A proline in a surface loop is the landmark of this binding site on DivK, a bacterial cell cycle response regulator. Beside it lies a helical face rich in leucine and methionine, with charged residues around the edges.

DivK sequence: MKKILVAEDDELNRMVIKEMLALIVPNVNIEIVDNGLEAYLKLKENSYDLILTDIDMPKLDGRELLKKVKGELHLNIPIICVTAFAVTGDKERLLLEGFDDYLSKPIDMNKLGEVIRKFLGENID

Starting binder, a 75-residue miniprotein: DDDDDDDGGGGESKRKRIRRLRRDIKYLRKQLQMTERRYKNEKDKKQKRLAGKLIQRLKKMIPKFIRALIRVLRQ

The predicted pose of the binder on its target:
């Protein structure tokens, strides 16, 4: 069974993405944490197939989390950046930093589904 | 409907909660508007059904946030 880790510090954003994921991937295990440090600790002890992370988070931000996943933990797990930044240069910069893809806020459920299928496979729903 | 938990603090905490609730309601309404437009124009039966379900979930969330805002404003 596939597992997705979501790191998002805003309570409303956690509620909305939880509802969207329950609709588009009801058979995927979804674990949601509210900061990057908790996400990092979960990744040290558990296996996940996809990571969705906000950039701006307390305790450990999304860029620091990316560095820990790729550089410290050496995990080959796709990491998708969820961000309020809509400027094209920011998107390209995030991909160059090592994020595997990007979702802008407010999250579009169809785009979320497309990203999940891209990294977890077309039969995930 | 009084199921919302209200742990509000003093004056500054109250103003912070009001700003957050107003921001949250605006965000949810934007999500609802986007999803309703998607539903209206969507030709794929599965995607239309999923959009419809999200619309219903958002419509249930928005009144809860409005009621929470009203409670804070009455403090």
């Amino acid at each position: 069974m596939k597992k997705i880790l979501v790191a998002e510090d805003d309570e409303l954003n956690r509620m909305v993405i939880k509802e969207m994921l329950a609709l588009i991937v009801p058979n995927v295990n979804i674990e949601i944490v509210d900061n990057g440090l908790e996400a990092y600790l979960k990744l040290k002890e558990n296996s996940y197939d996809l990571i969705l992370t906000d950039i701006d988070m307390p305790k450990l931000d999304g860029r620091e989390l990316l560095k820990k996943v790729k550089g410290e933990l050496h995990l080959n797990i796709p990491i998708i950046c969820v961000t309020a930044f809509a400027v094209t240069g920011d998107k390209e910069r995030l991909l160059l930093e090592g994020f595997d893809d990007y979702l802008s806020k407010p999250i579009d459920m169809n785009k979320l589904g497309e990203v999940i299928r891209k990294f977890l496979g077309e039969n995930i729903d | 409907d009084d199921d919302d938990d209200d742990d509000g603090g003093g004056g500054e905490s109250k103003r912070k909660r009001i700003r957050r609730l107003r921001r949250d309601i605006k965000y949810l309404r934007k999500q609802l508007q986007m999803t309703e437009r998607r539903y209206k124009n969507e030709k794929d039966k599965k995607q239309k059904r999923l959009a419809g379900k999200l619309i219903q979930r958002l419509k249930k969330m928005i009144p809860k946030f409005i009621r929470a805002l009203i409670r804070v404003l009455r403090q």

At the start, the binder's first helix lies across DivK's Leu12 and Pro106, and its second covers DivK's Met15, Met20, Leu23 and Met109. Every structure and effect described here comes from computer modelling, and none from measurement. Each trial mutates the working design, the best binder so far, which is initially the starting one.

Trial 1. What is the expected effect of K46R/Q47N/K53Q/L54F on binding?

Prediction: Likely improved. The binder's Phe54 takes over leucine's contacts with DivK's Met20, Leu23 and Met109, and the larger ring may fill this hydrophobic patch better. On the same helix, Gln53 stays against the target's Leu23, Asn47 settles onto Asn110, and Leu50 now reaches Ile24 and Met109. Arg46 trades a salt bridge with the target's Asp125 for a place beside the like-charged Arg117. No one mutation can be credited, and all four enter the working design.

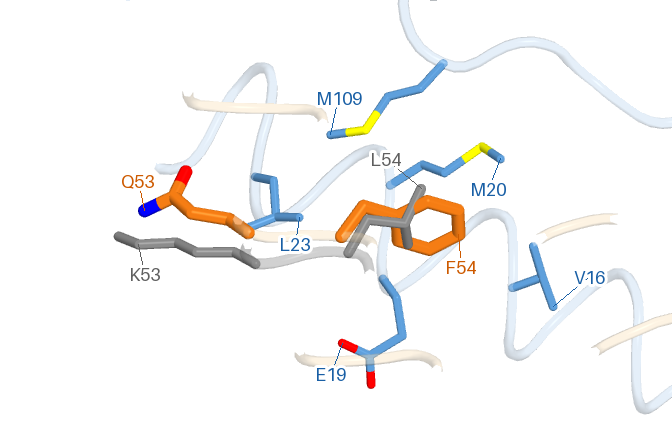
L54F and K53Q near DivK's Met20, Leu23 and Met109, with old side chains in gray, new ones in orange and target residues in blue. These views use one predicted model apiece and draw its polar contacts as dashes; some don't hold up in repeat predictions, and the text doesn't count them.

Trial 2. Does D24F/L28M/L50N/M61E render the binder less effective?

Prediction: Yes, far less effective. The binder's Asn50 keeps DivK's Met109 but lets go of Leu23 and Ile24, and Glu61 loses methionine's contact with Met15. Met28 only grazes the target's Leu12, although Phe24 lies against both Glu11 and Leu12. Putting polar groups where nonpolar side chains met a greasy surface is a plausible cause. The working design stands.

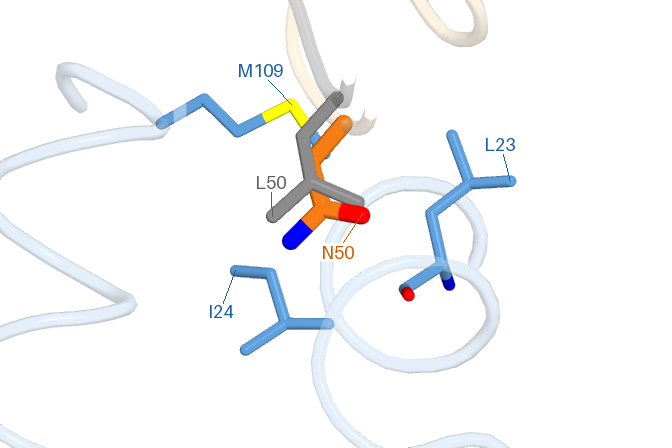
L50N beside DivK's Leu23, Ile24 and Met109.

Trial 3. Would Y27F/R57Q disrupt binding?

Prediction: Yes, binding is weakened. In the working design, the binder's Tyr27 rests on DivK's Leu12 and Pro106 and hydrogen-bonds to Asn13. Phenylalanine lacks the hydroxyl for that bond, and it leaves Pro106 for Val16. The binder's neutral Gln57 gives up arginine's salt bridge with the target's Glu19 and its contact with Leu23. Either change could be responsible, and neither is kept.

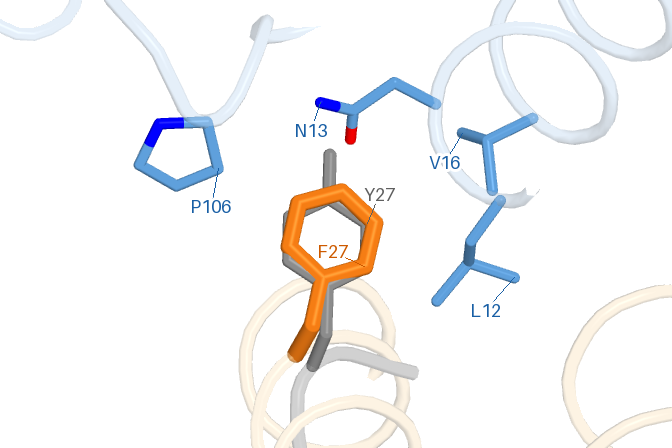
Y27F among DivK's Leu12, Asn13, Val16 and Pro106.

Trial 4. How is R46E/F65I expected to compare with the working design?

Prediction: Likely impaired. A glutamate at binder position 46 might seem a better partner for DivK's Arg117, yet it finds no lasting contact, perhaps because it is shorter and acidic target residues lie nearby. The binder's Ile65 also loses the phenylalanine's hold on the target's Leu12 and Met15. Both mutations are dropped.

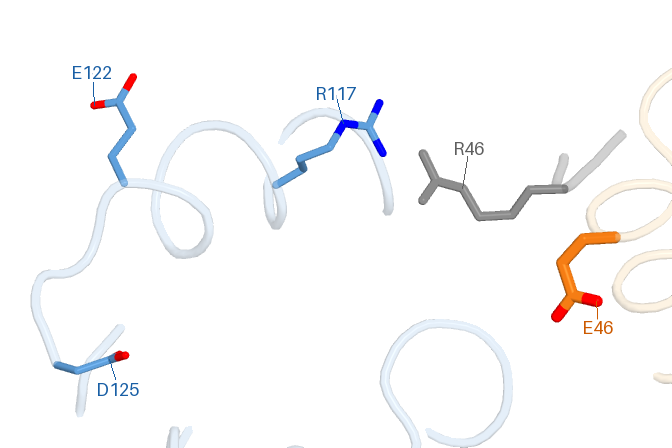
R46E with DivK's Arg117, Glu122 and Asp125.

Trial 5. Does R38H/R46T make the binder less effective?

Prediction: Yes, less effective. The binder's His38 merely brushes DivK's Asp108, where arginine formed a salt bridge, and Thr46 falls short of Arg117. The binder's Glu42 and Asn47 also lose touch with the target's Asn110. This whole edge of the interface seems to loosen, and the working design is unchanged.

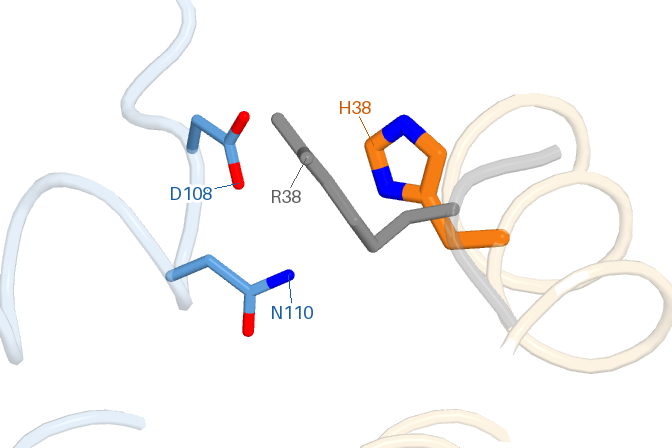
R38H near DivK's Asp108 and Asn110.

Trial 6. Would L28V/E42H/L50F/Q53R disrupt binding?

Prediction: Yes, severely. The model cannot place this binder with confidence, so there are no new contacts to explain the result. The replaced residues served separate parts of DivK: Leu28 met Leu12, Glu42 hydrogen-bonded to Asn110, and Leu50 and Gln53 shared Leu23. Crowding by two larger side chains around that leucine is only a guess. The set is discarded.

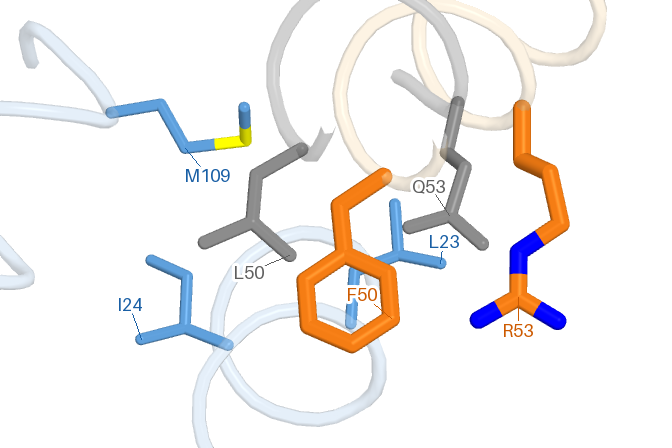
L50F and Q53R with DivK's Leu23, Ile24 and Met109.

Trial 7. What binding outcome is expected from K30D/E42K?

Prediction: Likely much impaired. Both mutations reverse a charge. The binder's Lys42 loses glutamate's hydrogen bond to DivK's Asn110, and Asp30 loses what was only a glancing touch on Pro106. The binder's Leu50 also slips off the target's Ile24 and Met109. Position 42 lies in the loop between the binder's helices, so a change there might shift the second helix. Neither reversal is retained.

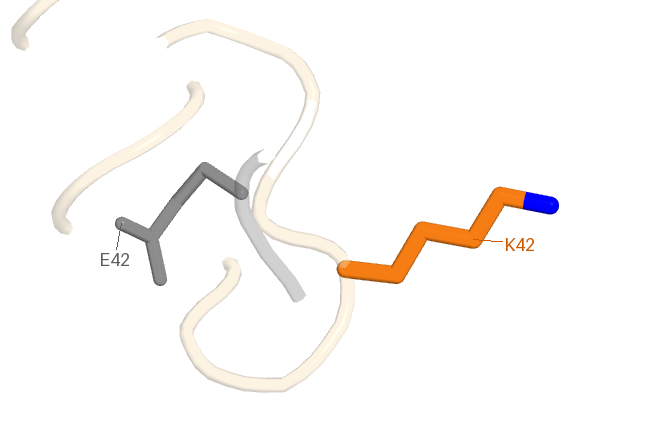
E42K, with the old binder laid onto the new pose and no DivK residue close enough to draw.

Trial 8. Does D5V/R38N render the binder less effective?

Prediction: No, more effective. The binder's Asn38 gives up the salt bridge with DivK's Asp108 and only skims that residue, while position 5 has no stable target contact before or after. The binder's Gln31 regains its contact with the target's Pro106, but the contacts otherwise offer little explanation. The salt bridge appears dispensable, and both mutations join the working design.

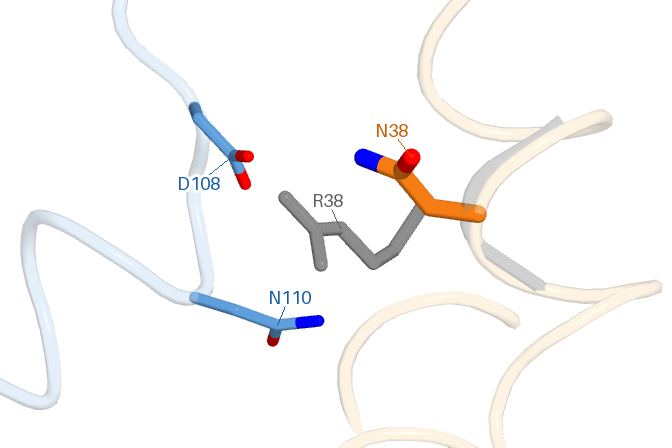
R38N beside DivK's Asp108 and Asn110.

Trial 9. Would Q53E/F54L disrupt binding?

Prediction: No, binding looks undisturbed. The binder's Leu54 covers DivK's Met20, Leu23 and Met109 as phenylalanine does, and Glu53 still leans on Leu23. The patch seems to accept either sizeable hydrophobic side chain, which cautions against crediting the ring alone for the gain in trial 1. The working design keeps Gln53 and Phe54.

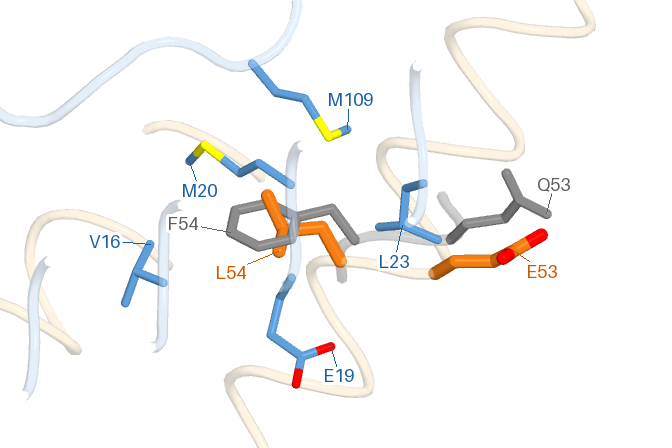
F54L and Q53E against DivK's Met20, Leu23 and Met109.

Trial 10. How is M34F/F54V expected to affect binding?

Prediction: Likely much impaired. No reliable pose emerges, so any reason is tentative. At binder position 54, valine may be too short to span DivK's Met20, Leu23 and Met109 as leucine and phenylalanine do, and it is less suited to a helix. At position 34, a rigid ring may fit poorly where flexible methionine lay across the target's Pro106 and Asp108. The pair is set aside.

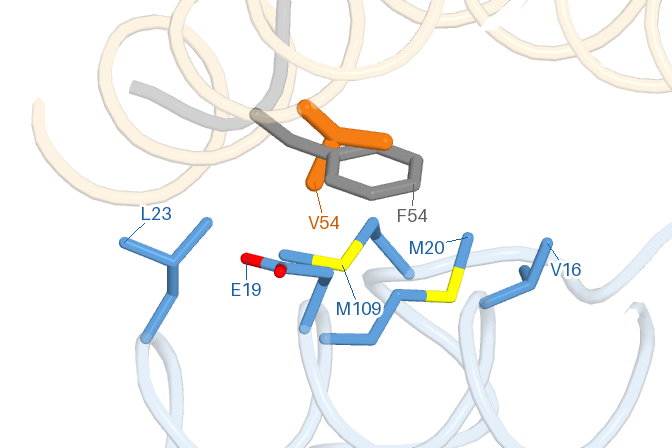
F54V with DivK's Val16, Met20, Leu23 and Met109.

Trial 11. Does A51D/R57Y make the binder less effective?

Prediction: No, more effective. The binder's Tyr57 rests against DivK's Glu19 in place of arginine's salt bridge. Asp51 lightly touches the target's Met109 and Asn110, where alanine made no consistent contact. Elsewhere, the binder's Phe54 extends to the target's Val16 and Arg46 hydrogen-bonds to the backbone of Ile24, though Phe65 leaves Met15. A ring at 57 may supply packing that glutamine could not in trial 3. Both mutations are carried forward.

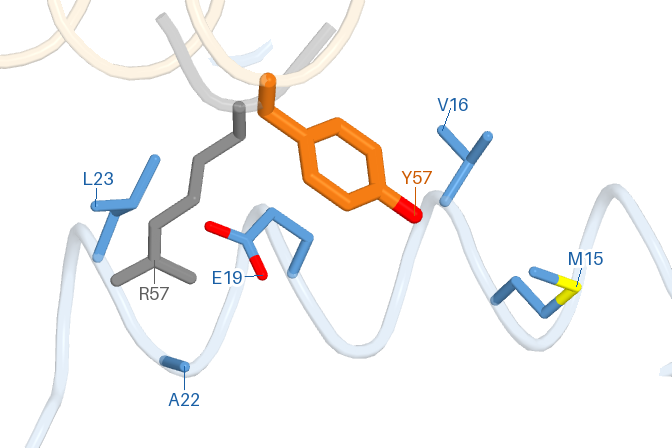
R57Y near DivK's Val16, Glu19 and Leu23.

Trial 12. Would Y27M/F65H disrupt binding?

Prediction: No, binding looks about the same. The binder's Met27 loses tyrosine's contact with DivK's Pro106 and its hydrogen bond to Asn13, and both Met27 and His65 only graze Leu12. The contacts do not explain why this costs so little, but the bond to Asn13 appears not to be essential. The working design stays as it is.

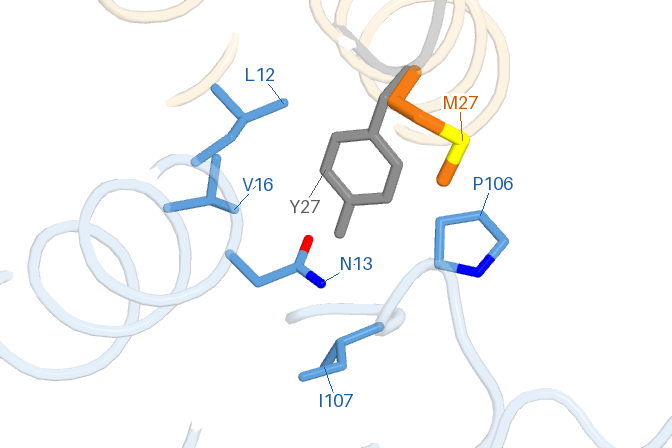
Y27M near DivK's Leu12, Asn13 and Pro106.

Trial 13. What is the expected binding outcome of Q31W/N38V/E42Q/D51M?

Prediction: Likely comparable. The binder's Trp31 keeps a hydrogen bond to the backbone of DivK's Ile107 and spreads over Asn13, Val16, Met20 and Pro106. Gln42 preserves the bond to the target's Asn110, suggesting that it needs no charge. Val38 loses the hydrogen bond that asparagine now makes to the target's Asp108, and Met51 stays as peripheral as aspartate. Gains and losses may cancel, and nothing is adopted.

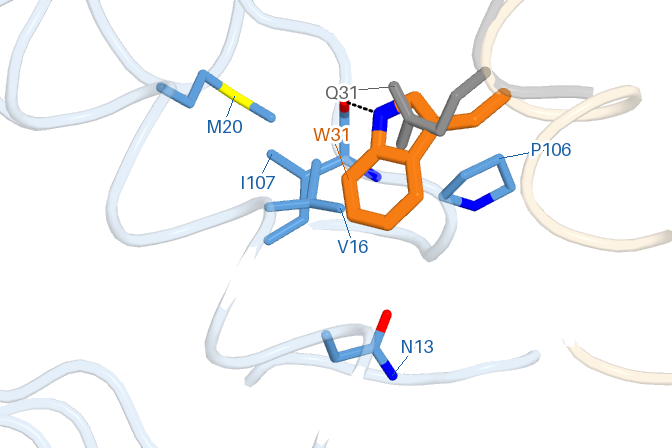
Q31W among DivK's Asn13, Val16, Met20, Pro106 and Ile107.

Trial 14. Does Y27H/M34Y/E42G/Q53W render the binder less effective?

Prediction: Yes, far less effective. The binder's His27 retains only a faint touch on DivK's Leu12, and Gly42 has no side chain to bond with Asn110. Tyr34 stays on the target's Pro106 and adds a hydrogen bond to Asp108, while Trp53 remains on Leu23. Since Met27 shed similar contacts without apparent harm, suspicion leans toward the glycine, which may also slacken the loop. All four are rejected.

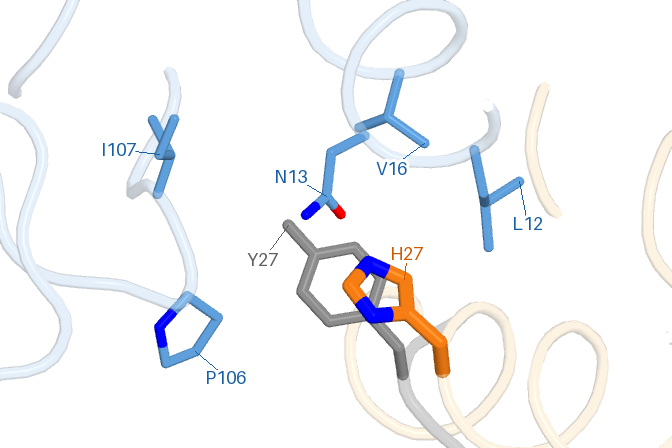
Y27H near DivK's Leu12, Asn13 and Pro106.

Trial 15. Would Q31T/F65H disrupt binding?

Prediction: No, binding looks unchanged. The binder's shorter Thr31 loses the hydrogen bond to the backbone of DivK's Ile107 and only brushes Met20 and Pro106. His65 again sits lightly on the target's Leu12, while Tyr27 moves closer against Asn13. Both mutated positions seem forgiving, but the working design remains in place.

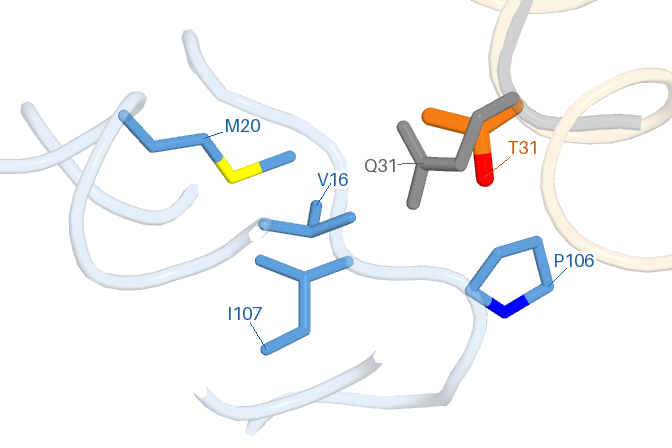
Q31T beside DivK's Met20, Pro106 and Ile107.

Trial 16. How is Y27W/D51P expected to compare with the working design?

Prediction: Likely impaired. The binder's Trp27 lies on DivK's Leu12, Asn13 and Val16 but leaves Pro106, much as phenylalanine did. Pro51 contacts the target's Met109, yet a proline cannot donate the backbone hydrogen bond a helix relies on. Distortion there could explain why the binder's Arg46 loses its bond to the target's Ile24. Neither mutation is taken up.

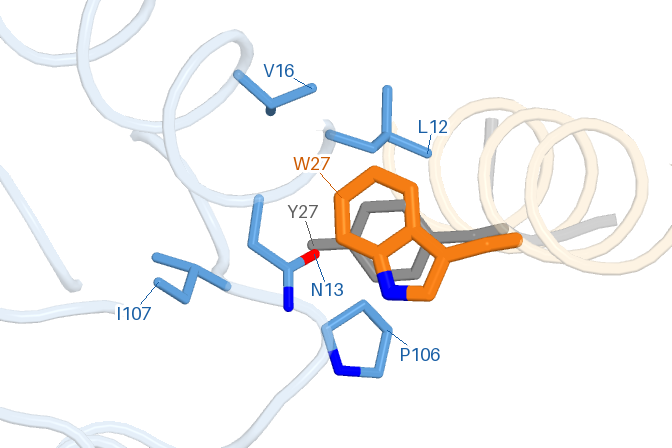
Y27W among DivK's Leu12, Asn13, Val16 and Pro106.

The best design overall comes from trial 11 and carries D5V/R38N/K46R/Q47N/A51D/K53Q/L54F/R57Y. It is predicted to bind far better than the starting binder, with a confidently modelled interface.

Final sequence: DDDDVDDGGGGESKRKRIRRLRRDIKYLRKQLQMTERNYKNEKDKRNKRLDGQFIQYLKKMIPKFIRALIRVLRQ

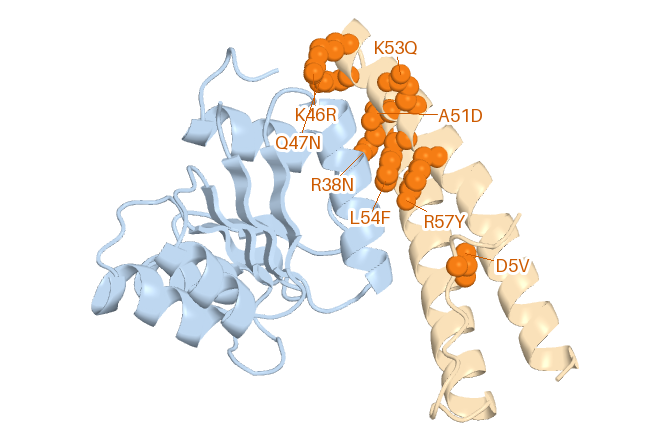
The final complex, with DivK in pale blue, the binder in pale orange and the side chains that differ from the start as orange spheres.

No mutation is tested alone, so what DivK wants must be inferred from combinations. The predictions favor hydrophobic cover of its Met20, Leu23, Ile24 and Met109, with leucine at binder position 50 and phenylalanine or leucine at 54. Next to these, they favor tyrosine at 57 against the target's Glu19. Across the target's Leu12 and Pro106, they favor leucine at 28, methionine at 34 and tyrosine at 27, where methionine is also tolerated. At the rim, they favor glutamate or glutamine at 42 to hydrogen-bond with the target's Asn110, and a long, basic arginine at 46, which finally reaches Ile24 and Asp125.

Binder positions 31 and 65 allow some variety, and salt bridges from 38 and 57 appear unnecessary. The predictions argue against asparagine or phenylalanine at 50, valine at 54, proline at 51, rings at 34, rings other than tyrosine at 27, and replacements at 42 or 46 that break contact with the target.